# Side-chain swaps in a minibinder against bacterial Cu-Zn superoxide dismutase

The binder covered a surface of bacterial Cu-Zn superoxide dismutase formed mainly by two loop segments, where exposed backbone and polar side chains lay beside prolines and a methionine. The binder itself was a helical protein of 86 residues. All structures and binding effects were computed rather than measured.

Target sequence: MQSSASTKAVAVLHATRGNSASGVVWFESIQGGTRVIAHISGLSPGKHGFHIHEYGDCTADDATSAGGHFNPTNMPHSMPSSDKRHVGDLGNVEADAQGNAHLDYVDPMLSFTGSLSIIGRGVIVHEKEDDLKTQPTGDAGGRLACGVIGVAK

Starting binder sequence: DEFLDANGEVKPRFVSYLAYSALTFFGDLKKRGELSGEETAAFDAFYRELQADPEGSEDDPKVRAYLRAAAQDPEFRAYVRKKLRQ

Computed backbone of the complex, before any changes:
Amino acid sequence: MQSSASTKAVAVLHATRGNSASGVVWFESIQGGTRVIAHISGLSPGKHGFHIHEYGDCTADDATSAGGHFNPTNMPHSMPSSDKRHVGDLGNVEADAQGNAHLDYVDPMLSFTGSLSIIGRGVIVHEKEDDLKTQPTGDAGGRLACGVIGVAK
Amino acid sequence: DEFLDANGEVKPRFVSYLAYSALTFFGDLKKRGELSGEETAAFDAFYRELQADPEGSEDDPKVRAYLRAAAQDPEFRAYVRKKLRQ
């Protein structure tokens, strides 16, 4: 067998009750890790915490049904560049003056297979900046939008 | 109970979450001088075990005892509940 298709995944973000944030987050398994591409609108200008949560369950009005950060390795909350972080610790997205945020980077920790797989987990953008160190959430505040990571074509 | 099982032990799914929450919550109290000498000693022992072997320390009797007591503290429980909604 010569090759298999690259694994792609997507989460469509829908606003929680009383909020306006929305967007799409793409994940692509590539050499060196997983490329994460986010396009999010409806945010106040500045940095917003951006995380994968344990459950792909956006049924609660405030997205608390998604649980905490996806942390199968039992590590502290940290910045994405740390070797000791939640698997779901993707840091911040930064919204411009128009409320639009873009992110495009390769994350070496994210995986589509095994017990560490992000497939079926939740993606949440938060009210406030993730300070990248306060346990257990980076003090990022409430959940502005939620989506479930599904397999993409 | 939200954090404790019927035997009064911290539920497995919450052990890591409470451990790292406790570092922040009680660590801040220690920095402000709001822990007694005994509380400081217990926190320091807990901190030392967690730092030395994060994965193995969850089974350490001192870590477990610390978390059981922490899980019953009303202010710590409020802190954790707030963080679970973030």

In helix 1 of the starting binder, S16 rested against target N74, Y17 against target P136, and Y20 against target M75, P76 and Q135. Binder R13 hydrogen-bonded to target Y55, and binder T24 and Y79 to the backbone of target Q135. The end of the binder, K83 to Q86, reached target D62, T64 and the loop from P136 to R143.

Each variant was compared with the working design, meaning the best design up to that point. All swaps were in the binder, and residues below belong to it unless marked as the target's.

## L84->Q

L84, in helix 5, hydrogen-bonded through its backbone to target R143. With L84->Q in place, the binder was predicted to underperform the starting design, which was retained. The variant could not be placed reliably on the target. Since glutamine has the same backbone, its polar side chain may have unsettled this end of the helix.

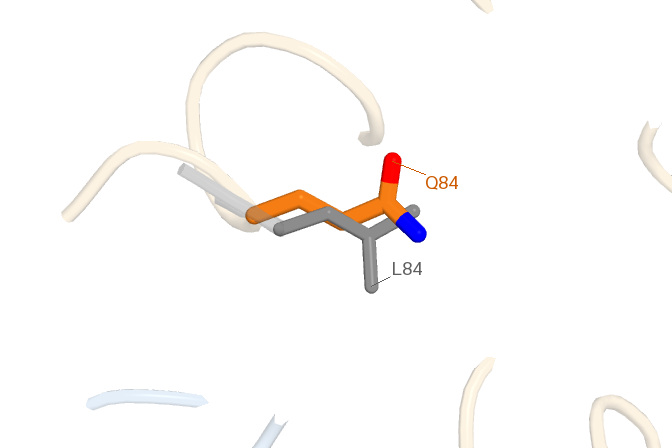
L84->Q laid onto the earlier pose, with the old side chain gray and the new one orange; target residues, blue in other close-ups, were too distant to draw. These views use one predicted model apiece and draw its polar contacts as dashes; the text counts only contacts that most of the models share.

## S21->T, E58->K and R85->I

S21 in helix 1 grazed target Q135 and P136, and E58 in helix 3 grazed target N74. R85 in helix 5 formed a salt bridge with target D62 and leaned on target T64. Modeled together, the swaps appeared to impair binding and were dropped. No dependable pose emerged. Isoleucine cannot form the salt bridge, a plausible cost, although the other swaps may have contributed.

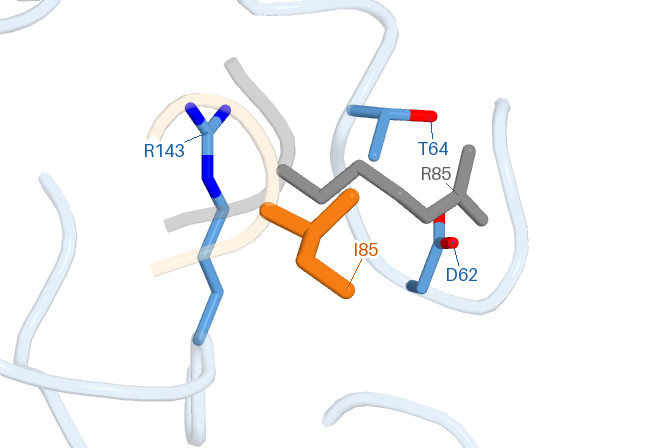
R85->I with target D62, T64 and R143.

## L84->M

This swap replaced the leucine whose backbone bonded to target R143. The variant was predicted to associate far more readily than the starting design and became the working design. M84 made the same backbone bond, so its contacts did not explain the gain. Taken with the glutamine result, this suggested a preference for a nonpolar side chain, with flexible methionine perhaps seating the helix better than branched leucine.

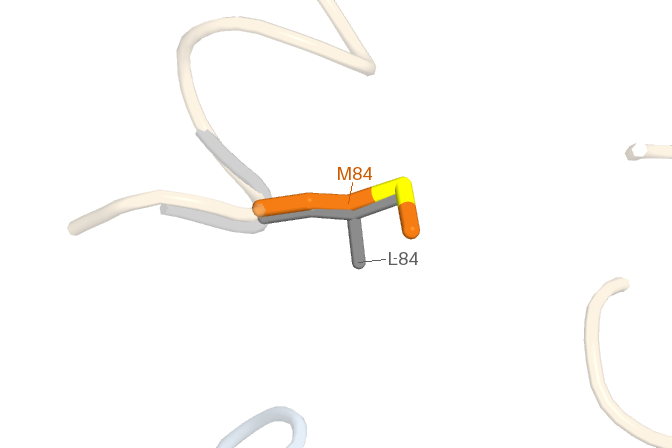
L84->M, with no target residue near enough to draw.

## E58->Y

In the working design, E58 lay against target N74 and hydrogen-bonded to it. The modeled interaction was essentially undisturbed by E58->Y, and the swap was not kept. Y58 also lay against target N74 and bonded to its backbone. S16 gained a hydrogen bond to the same residue, while E55 lost its packing with target M75, so the changes may have offset one another.

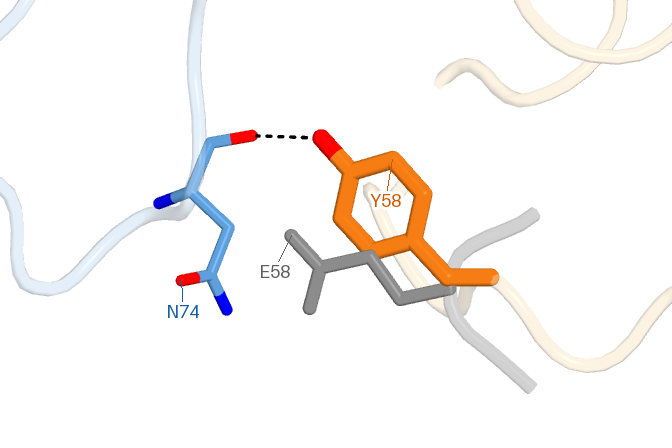
E58->Y with target N74.

## Y17->D, R48->E and Q51->M

Y17 rested on target P136, whereas R48 and Q51 in helix 2 had no lasting contact with the target. Predicted affinity fell sharply, and the variant was set aside.

D17 still touched target P136 and hydrogen-bonded to target H86, but the binder shifted. R13 gained a salt bridge with target E54, and S16 made new contacts with target N74 and M75. Meanwhile Y20 and E55 came away from target M75, and T24 lost its bond to target Q135. The new contacts apparently did not make up for the old, though no single swap could be blamed.

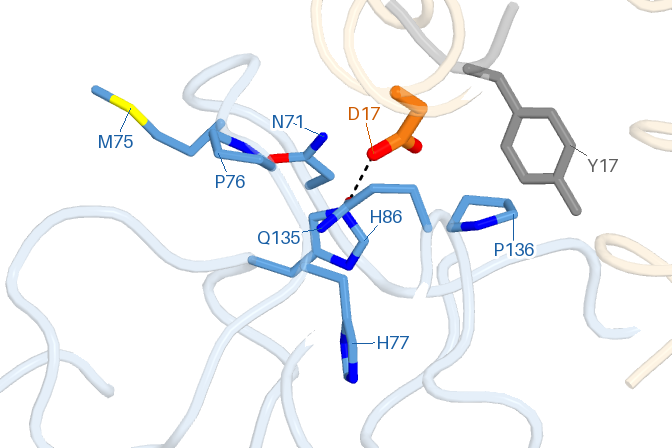
Y17->D with nearby target residues, including M75, H86, Q135 and P136.

## E55->G

E55, in helix 3, sat against target M75. With E55->G in place, the binder outperformed the working design in the prediction, and the swap was carried forward. G55 only skimmed target T73, N74 and M75. Holding a carboxylate beside a nonpolar methionine may have cost more than the contact returned, or the smaller residue may have given the loop room.

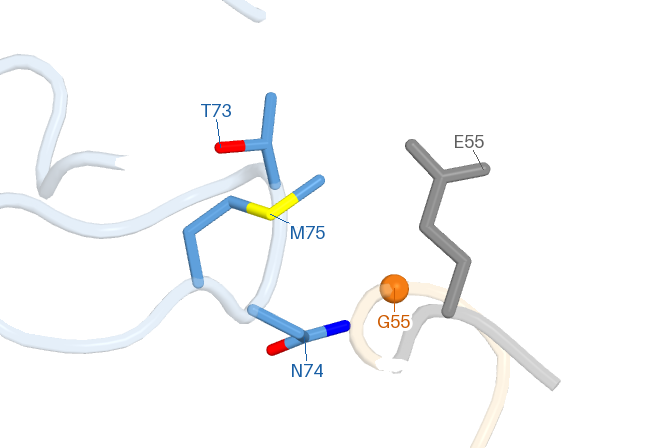
E55->G with target T73, N74 and M75.

## S21->Q, E58->K and R85->M

S21 lightly touched target Q135 and P136, E58 hydrogen-bonded to target N74, and R85 paired with target D62 while contacting target T64. In the model, this combination appeared to impair binding severely, and it was rejected. The pose was too uncertain to assign contacts. Loss of the arginine's charge, charge reversal at position 58 and added bulk at position 21 were all possible causes.

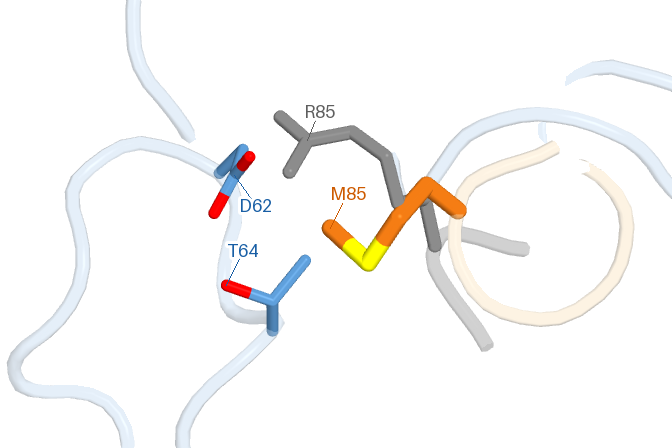
R85->M laid onto the earlier pose, with target D62 and T64.

## L50->V

L50, in helix 2, made no persistent contact with the target. The L50->V variant was expected to associate about as readily as the working design, which stayed as it was. V50 likewise did not engage the target, which probably explained the tolerance. Y20 gained a hydrogen bond to the backbone of target N74, without evident benefit.

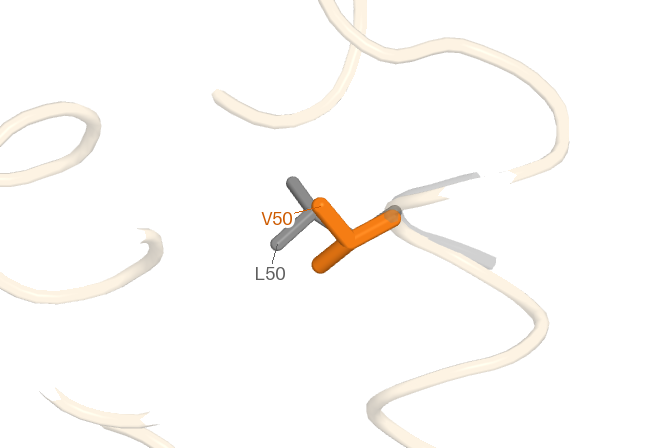
L50->V, with no target residue within drawing range.

## T24->D, L50->V and E58->V

T24 hydrogen-bonded to the backbone of target Q135 and E58 to target N74, while L50 lay off the interface. Through these swaps the predicted interaction was reinforced, and all three entered the working design.

D24 kept the bond to target Q135 and also nestled against that residue, while V58 touched target N74 without a hydrogen bond. Y20 bonded to the backbone of target N74, and Q86 gained packing with target D139 and a bond to the backbone of target A140. R85 lost its packing with target T64. Because L50->V had been neutral alone, the gain probably involved position 24, position 58 or both.

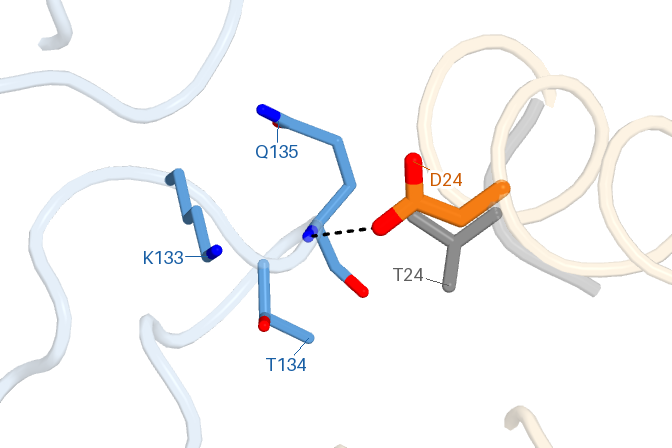
T24->D with target K133, T134 and Q135.

## D24->S, K83->H and R85->Y

D24 held target Q135, and K83 in helix 5 lay on target P136 and formed a salt bridge with target D139. R85 by now only brushed target T64, G142 and R143. Predicted affinity dropped steeply, and the swaps were discarded.

S24 preserved the aspartate's contacts, and Y85 rested on target T64. H83 touched target P136, T137 and D139 and hydrogen-bonded to the threonine, but the salt bridge was gone. Histidine is shorter than lysine and mostly uncharged, making this loss a plausible cause, though it was not tested alone.

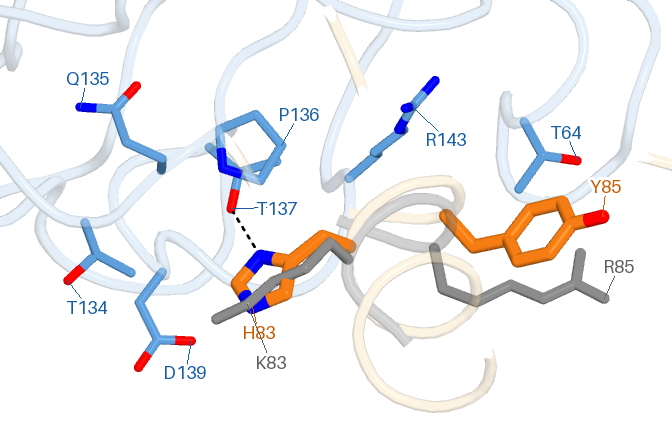
K83->H and R85->Y with target residues including T64, P136, T137 and D139.

## Y20->F, D24->L and R85->Q

Y20 bonded to the backbone of target N74 and lay across target M75, P76 and Q135. D24 bonded to the backbone of target Q135, and R85 made only glancing contacts. With these swaps in place, the binder was predicted to fall far short of the working design, which was retained. No reliable pose was found. Phenylalanine and leucine lack polar side-chain groups, so the variant may have lost its hold on the backbone of both loops.

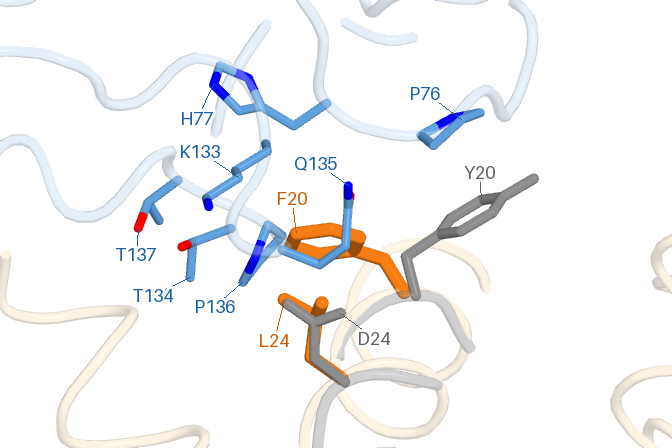
Y20->F and D24->L laid onto the earlier pose, with target residues including P76, Q135 and P136.

## Y17->D

Here Y17, which rested on target P136, was replaced on its own. The modeled swap appeared to impair binding and was not adopted. D17 still touched the proline, but Y79 in helix 5 lost its bond to the backbone of target Q135. Aromatic rings stack well on proline, and a small charged group was probably a poor substitute.

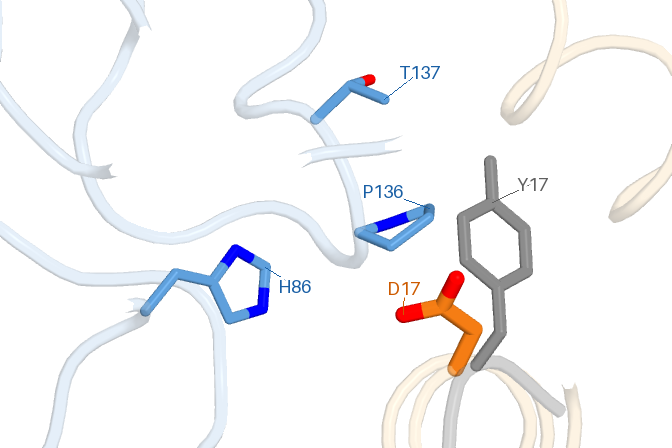
Y17->D with target H86, P136 and T137.

## Q72->R

Q72, in helix 4, had no stable contact with the target. The computed interaction was largely undisturbed by Q72->R, and glutamine was retained. R72 found no steady partner on the target either, so its charge was presumably too remote to matter.

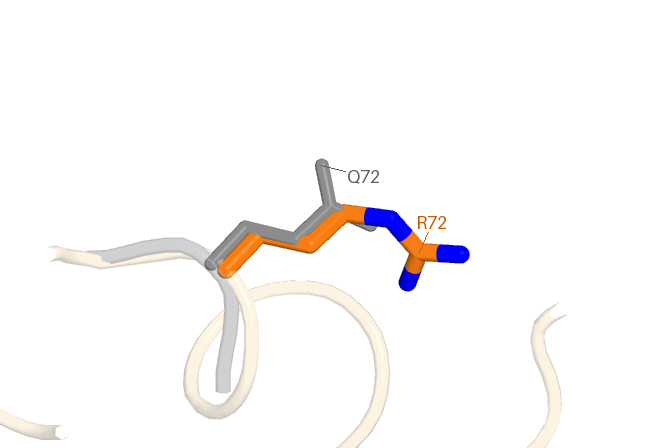
Q72->R, with no target residue close enough to show.

## D24->G

D24 sat against target Q135 and hydrogen-bonded to its backbone. Predicted affinity for the D24->G variant went down, so aspartate stayed. G24 made no lasting target contact. This suggested that the side chain's grip on the loop mattered, although glycine may also have loosened helix 1.

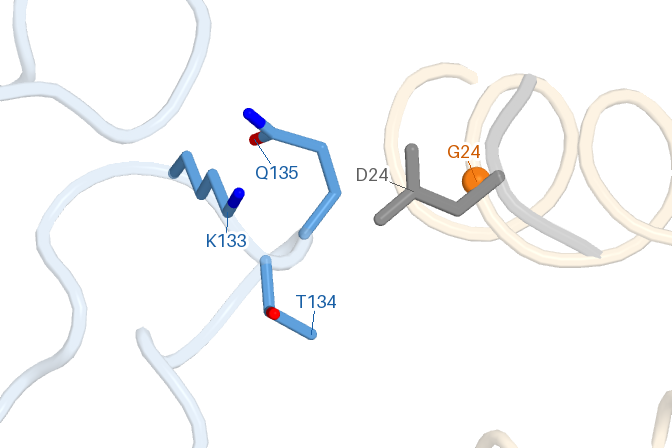
D24->G with target K133, T134 and Q135.

## R13->K, Y20->A and D24->E

R13 only grazed target Y55 in the working design, Y20 spanned target N74, M75, P76 and Q135, and D24 held target Q135. The variant was predicted to associate far less readily and was dropped. Its position on the target remained unresolved. Removing the ring that bridged both loops was a likely cause, but the longer acid at position 24 and the lysine could not be excluded.

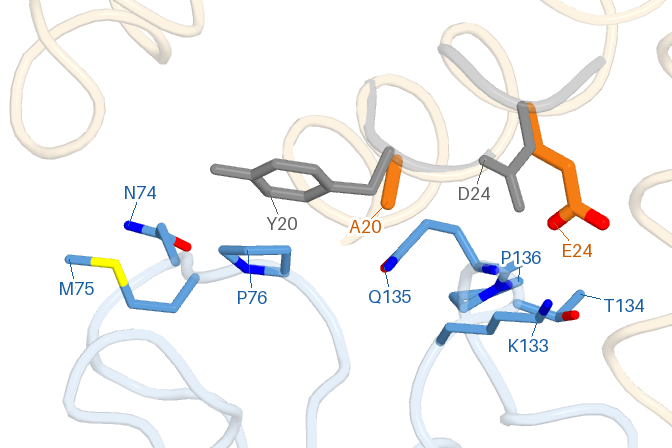
Y20->A and D24->E laid onto the earlier pose, with target residues including N74, M75, P76 and Q135.

## V58->L

V58 leaned on target N74. With V58->L in place, the binder roughly matched the working design in the prediction, and valine was kept. L58 made the same contact, while target N74 gained a hydrogen bond with S16 and packing from Y20. The site apparently had room for either aliphatic side chain.

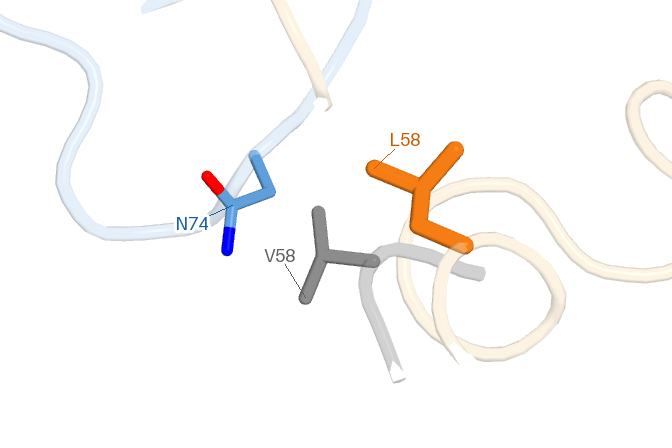
V58->L with target N74.

## The design carrying T24->D, L50->V, E55->G, E58->V and L84->M

The best design overall combined these five swaps and was predicted to bind far better than the start, with a confidently modeled interface.

Final binder sequence: DEFLDANGEVKPRFVSYLAYSALDFFGDLKKRGELSGEETAAFDAFYREVQADPGGSVDDPKVRAYLRAAAQDPEFRAYVRKKMRQ

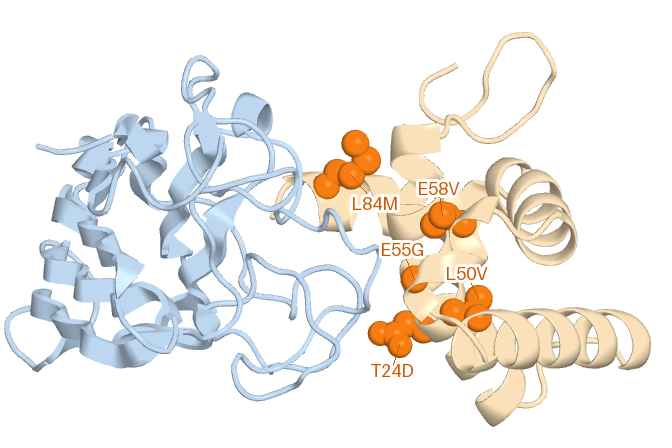
The whole final complex, with the target pale blue, the binder pale orange and side chains that differ from the start as orange spheres.

The predictions favored a binder that gripped both target loops. On helix 1, this meant an aromatic ring at position 17 against target P136, a tyrosine at 20 bridging the loops, and a short polar side chain at 24, such as aspartate, bonding to the backbone of target Q135. S16 added contacts with target N71 and N74. At the other end, Y79 bonded to the backbone of target Q135, the positive K83 paired with target D139, and Q86 hydrogen-bonded to target T137, A140 and R143. Positions 16, 79 and 86 were never varied, and the evidence for 20 and 83 came from combined swaps.

Around these contacts, the predictions favored methionine at 84 and glycine over glutamate at 55, and they tolerated several side chains at 58. They disfavored glutamine at 84, aspartate at 17 and glycine at 24. Every combination that replaced Y20, K83 or R85, or put lysine at 58, also lowered predicted binding, although the share of each swap remained unresolved.